Editing a minibinder against cytochrome c

Target, cytochrome c from Acetobacteraceae: MRSRFLFAMIAIASSSPAFAGDEGKALYLETCSGCHQASGQGQPGLAPPLSDRALWGGLGDAKARYIAAVMLSGLNGTIDAQGNRYEGLAMPPQSQLSDGQLASVATYVLDGLNGADAHVAADLLAALRQKPLSHSEIRAMRAAAVK

Starting binder, 76 residues: MTLEEFLEKVKEEQKKFEEKIANILKDFQKKVKEKIGGSNEELLEGVEMFLGEIMYRVIQFHPKVQKQLEKLIASQ

The target site combines helical residues, including Glu30 to Cys35 and His135, with loops carrying Leu46, Asn76, Gly77 and Glu87 to Gln94. The starting binder meets it with its second helix, from Glu41 to Gln60. All structures here come from modelling, and every effect on binding is predicted from them rather than measured. Each round makes one edit to the incumbent, the best binder so far, and is judged against it.

Round 1: What does Glu48His do in the second helix?

Result: The edit is computed to be strongly unfavorable and is dropped. Glu48 hydrogen-bonds to target Asn76 and the Gly77 backbone, rests against Gly88, and makes a backbone-to-backbone bond with Ala90. Histidine cannot be placed reliably, so its contacts are unknown, but its ring may fit this polar spot poorly.

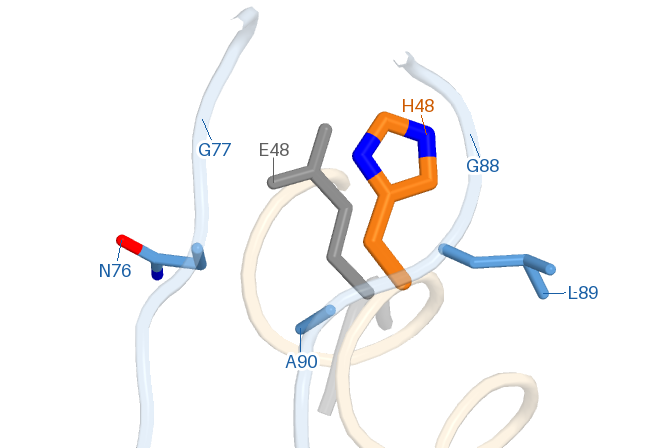
Glu48His, with the old side chain in gray, the new one in orange, and target Asn76, Gly77, Gly88 and Ala90 in blue. Each close-up shows one of several predicted models, with close polar atoms joined by dashes; the text follows the consensus of the predictions, so the two can differ.

Round 2: How does Tyr56Gln fare, farther along that helix?

Result: It is computed to be unfavorable, so tyrosine stays. Glutamine still touches target Pro92 and hydrogen-bonds to Gln94, but loses the packing against Gln94 and the bond to the Thr31 backbone. Binder Ile59 and Gln60 also lose contacts, suggesting that the long aromatic side chain helps seat this stretch.

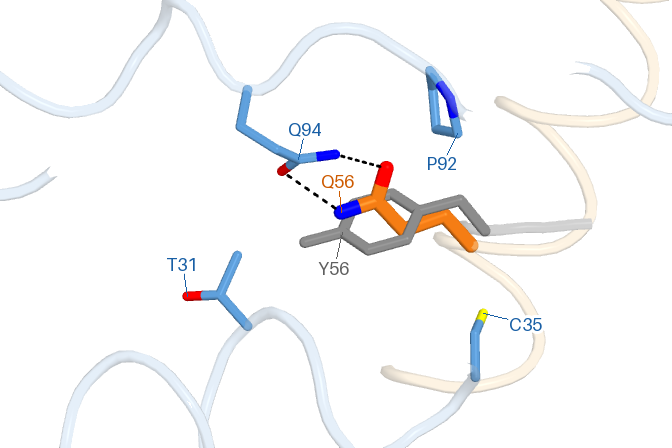
Tyr56Gln with target Thr31, Cys35, Pro92 and Gln94.

Round 3: What follows from Ile59Val, one turn on?

Result: The computed effect is neutral, and the incumbent stands. Valine, one carbon smaller, keeps isoleucine's contacts with target Gly34 and Cys35 but no longer reaches Leu46, a contact that appears dispensable here.

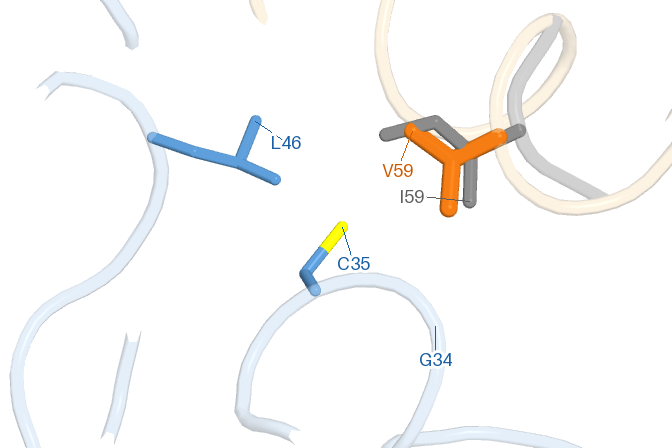
Ile59Val with target Gly34, Cys35 and Leu46.

Round 4: What about Glu53Tyr, also in the second helix?

Result: This edit is computed to be favorable and joins the incumbent. Glutamate only grazes target Pro92 and Pro93, and tyrosine only grazes Pro92, so the benefit may be indirect. The binder's first helix now engages: Lys26 bonds to the backbone of target Gly45 and lies against Leu89, while binder Gln29 meets target Gly88. Meanwhile, binder Glu48 loses target Gly88, and Tyr56 loses its bond to target Thr31.

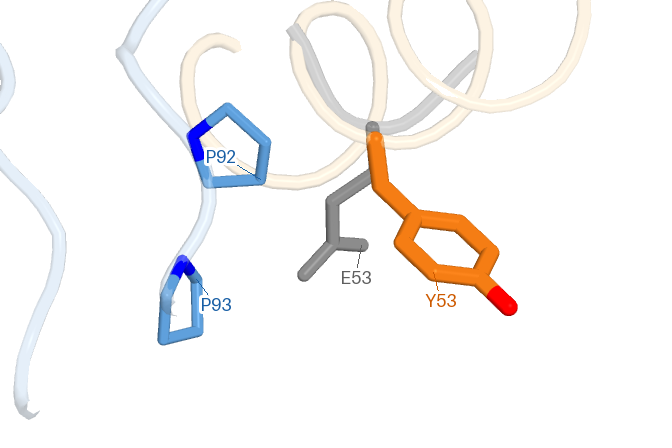
Glu53Tyr with target Pro92 and Pro93.

Round 5: How does Leu25Tyr fare in the first helix?

Result: Computed to be strongly unfavorable, it is discarded. Tyrosine presses against target Leu89, which leucine only brushes, and binder Lys26 and Gln60 gain contacts too. These gains do not explain the outcome.

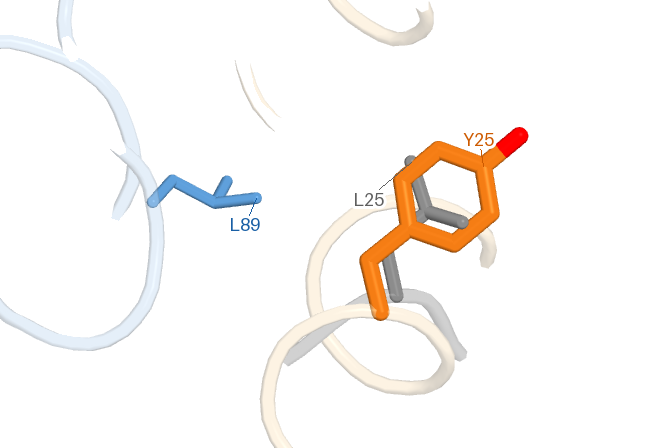
Leu25Tyr with target Leu89.

Round 6: What does Ala22Met do, one turn earlier?

Result: The change is computed to be favorable and is carried forward. Alanine scarcely reaches target Leu46 and Leu89, whereas methionine settles against Leu46, plausibly burying more hydrophobic surface. The Glu48 and Tyr56 contacts lost in round 4 also return.

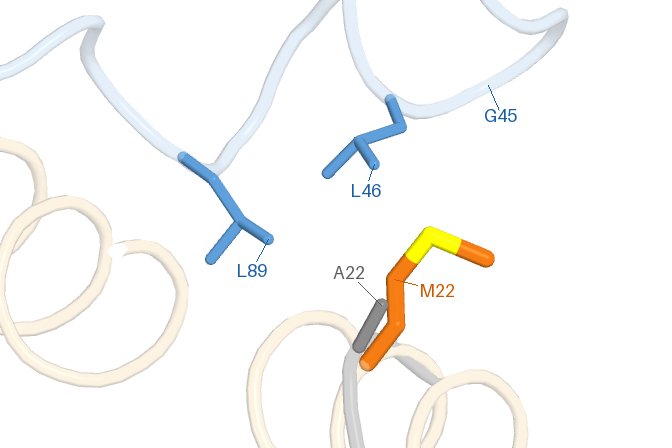
Ala22Met with target Gly45, Leu46 and Leu89.

Round 7: What happens with Tyr53Glu, which restores the starting residue?

Result: The reversal is computed to be strongly unfavorable, so Tyr53 remains. Either residue merely skims target Pro92. With glutamate, however, binder Met22 and Lys26 lose their contacts with target Leu46, Gly45 and Leu89, and a salt bridge from binder Glu41 to target Arg139 does not compensate. As in round 4, tyrosine seems to help position the first helix.

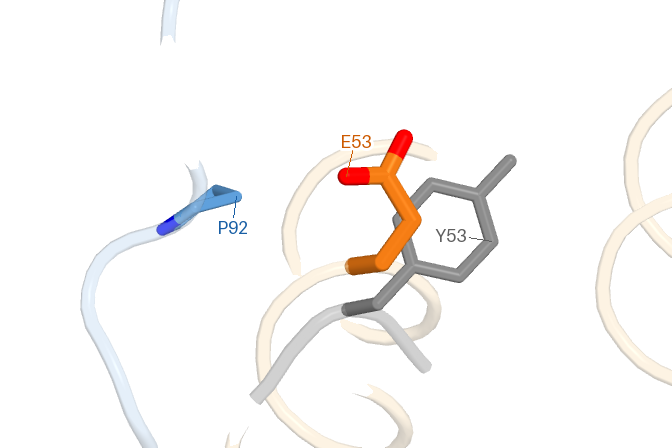
Tyr53Glu with target Pro92.

Round 8: What is the effect of Gln29Tyr in the first helix?

Result: It is computed to be about neutral and is not adopted. Tyrosine keeps the contact with target Gly88 and adds Glu87, which also forms a salt bridge with binder Lys33. Losses at binder Glu45, Met49 and Tyr56 may cancel these gains.

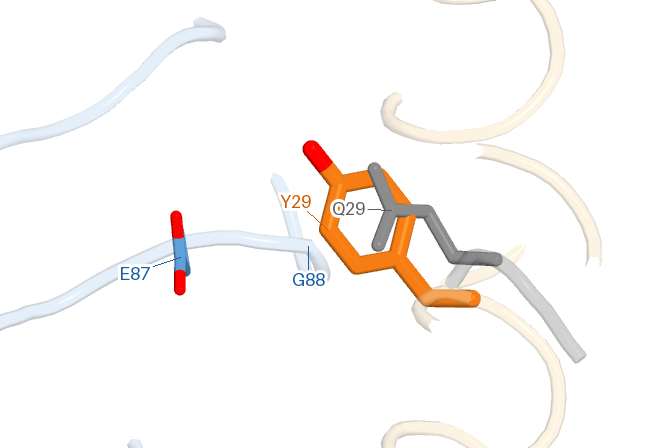
Gln29Tyr with target Glu87 and Gly88.

Round 9: And Phe17Leu, earlier in that helix?

Result: Essentially no change is computed, and Phe17 stays. Neither side chain has a lasting contact with the target, which probably explains the tolerance.

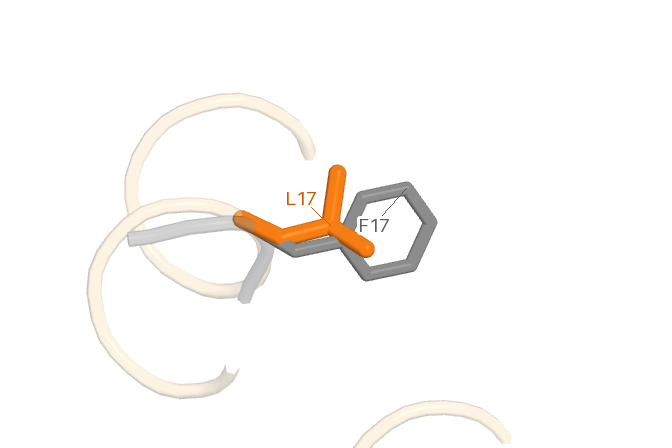
Phe17Leu, with no target residue near enough to be drawn.

Round 10: How does Glu48Phe fare in the second helix?

Result: Phenylalanine is computed to be strongly unfavorable and is rejected. It only brushes target Ala90, and glutamate's hydrogen bonds all vanish. Binder Glu45 also loses its packing against target Asn76 and His135. A nonpolar ring has no oxygen to accept hydrogen bonds, a likely cause of the penalty.

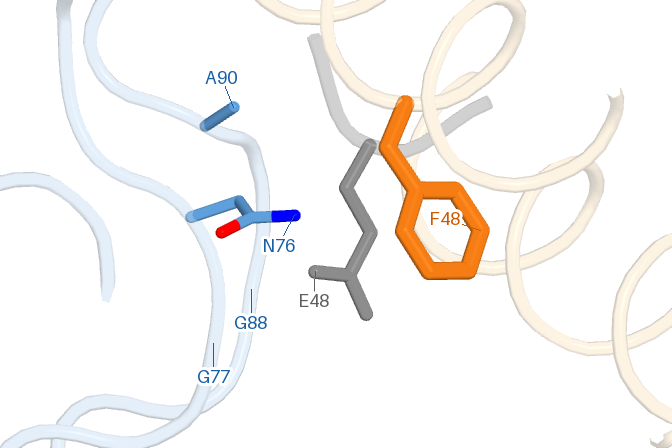
Glu48Phe with target Asn76, Gly77, Gly88 and Ala90.

Round 11: What does Pro63Met do, late in the second helix?

Result: The edit is computed to be favorable and enters the incumbent. Proline makes no stable target contact, while methionine lies against target Gly34, although binder Tyr56 and Ile59 lose packing with target Gln94 and Leu46, respectively. Glycine's lack of a side chain leaves room for a close approach, and removing proline may also steady the binder's helix.

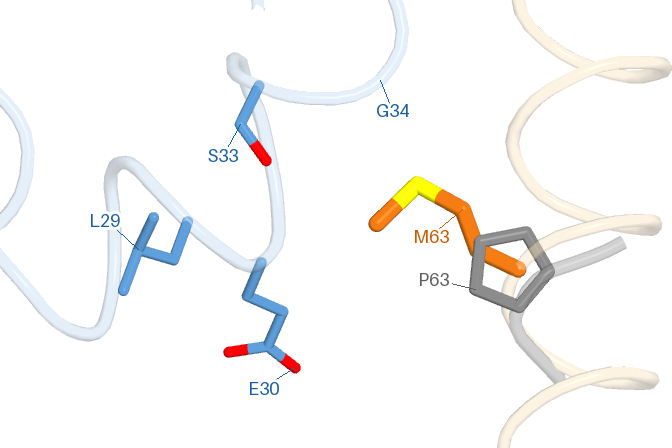
Pro63Met with target Leu29, Glu30, Ser33 and Gly34.

Round 12: What comes of Glu48Asp?

Result: It is computed to be unfavorable, and glutamate is retained. Aspartate keeps the charge and the contacts with target Asn76, but loses those with Gly77, Gly88 and Ala90. Being one carbon shorter, it probably cannot bridge both loops. The surviving bond may explain why it costs less than histidine or phenylalanine.

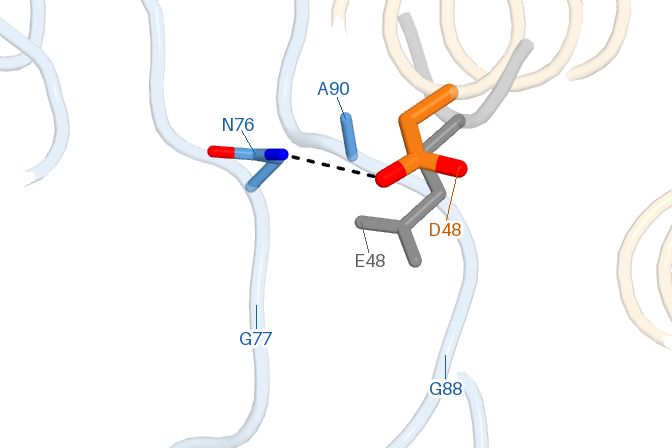
Glu48Asp with target Asn76, Gly77, Gly88 and Ala90.

Round 13: How does Gln29His compare?

Result: The computed outcome is about even, leaving Gln29 in place. Histidine touches target Gly88 as glutamine does. The salt bridge between binder Lys33 and target Glu87 appears again, still without a net predicted gain.

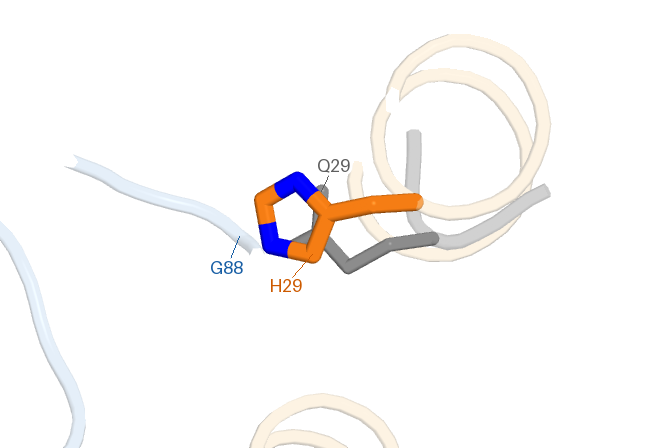
Gln29His with target Gly88.

Round 14: What does Met55Gln do in the second helix?

Result: This swap is computed to be strongly unfavorable and is set aside. Methionine rests against target Leu89, whereas glutamine meets Leu46. Binder Lys26 loses target Leu89 as well, though binder Tyr53 and Ile59 gain contacts. A polar amide probably suits these hydrophobic leucines poorly.

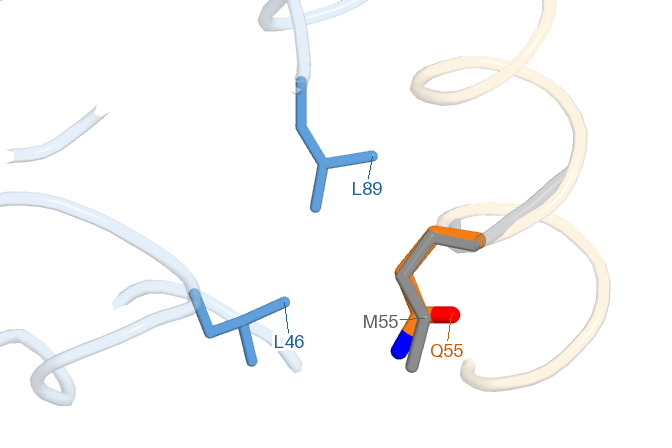
Met55Gln with target Leu46 and Leu89.

Round 15: What follows from Met49Ala in the same helix?

Result: Alanine is computed to be unfavorable, so the incumbent holds. Methionine spans target Ala90, Pro93 and His135, while alanine hardly reaches Ala90. Binder Glu48 also loses its bond to target Gly77, suggesting that methionine both fills space and supports its neighbor.

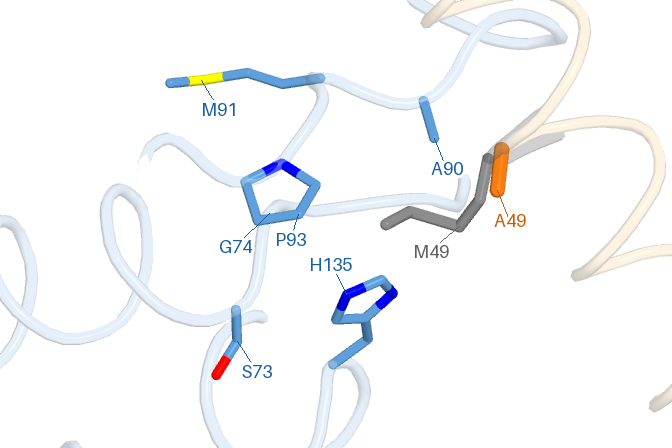
Met49Ala with target Ala90, Met91, Pro93 and His135.

Round 16: How does Lys15Arg fare in the first helix?

Result: It is computed to be neutral and is not kept. Lysine only grazes target Gln43 and arginine makes no persistent contact, so little appears to be at stake here.

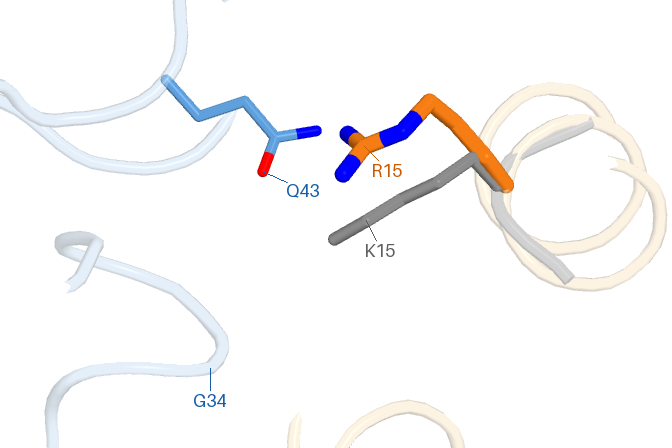
Lys15Arg with target Gly34 and Gln43.

The best design overall carries Ala22Met, Glu53Tyr and Pro63Met. It is computed to be far more favorable than the start, with a confidently predicted interface.

Final binder: MTLEEFLEKVKEEQKKFEEKIMNILKDFQKKVKEKIGGSNEELLEGVEMFLGYIMYRVIQFHMKVQKQLEKLIASQ

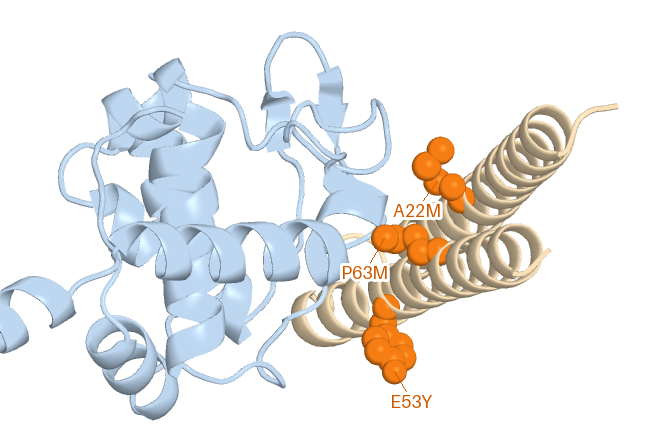
The final complex, with the target in pale blue, the binder in pale orange, and side chains changed from the start as orange spheres.

Against this target, the predictions favor a binder with Glu48, whose length and polar tip appear to link the target's Asn76 and Ala90 loops. They favor long nonpolar side chains at binder positions 49 and 55, and at 56 a tyrosine that both packs and hydrogen-bonds. Methionines at 22 and 63 add contact with target Leu46 and Gly34, while binder Tyr53 seems to help the first helix engage. Binder Lys26, Glu45 and Gln60 supply modelled hydrogen bonds, though no edit tests them directly.

Binder positions 15, 17, 29 and 59 tolerate the replacements tried. The predictions disfavor a ring or a shorter acid at 48, alanine at 49, glutamate at 53, glutamine at 55 or 56, and tyrosine at 25, where added contacts accompany much weaker predicted binding.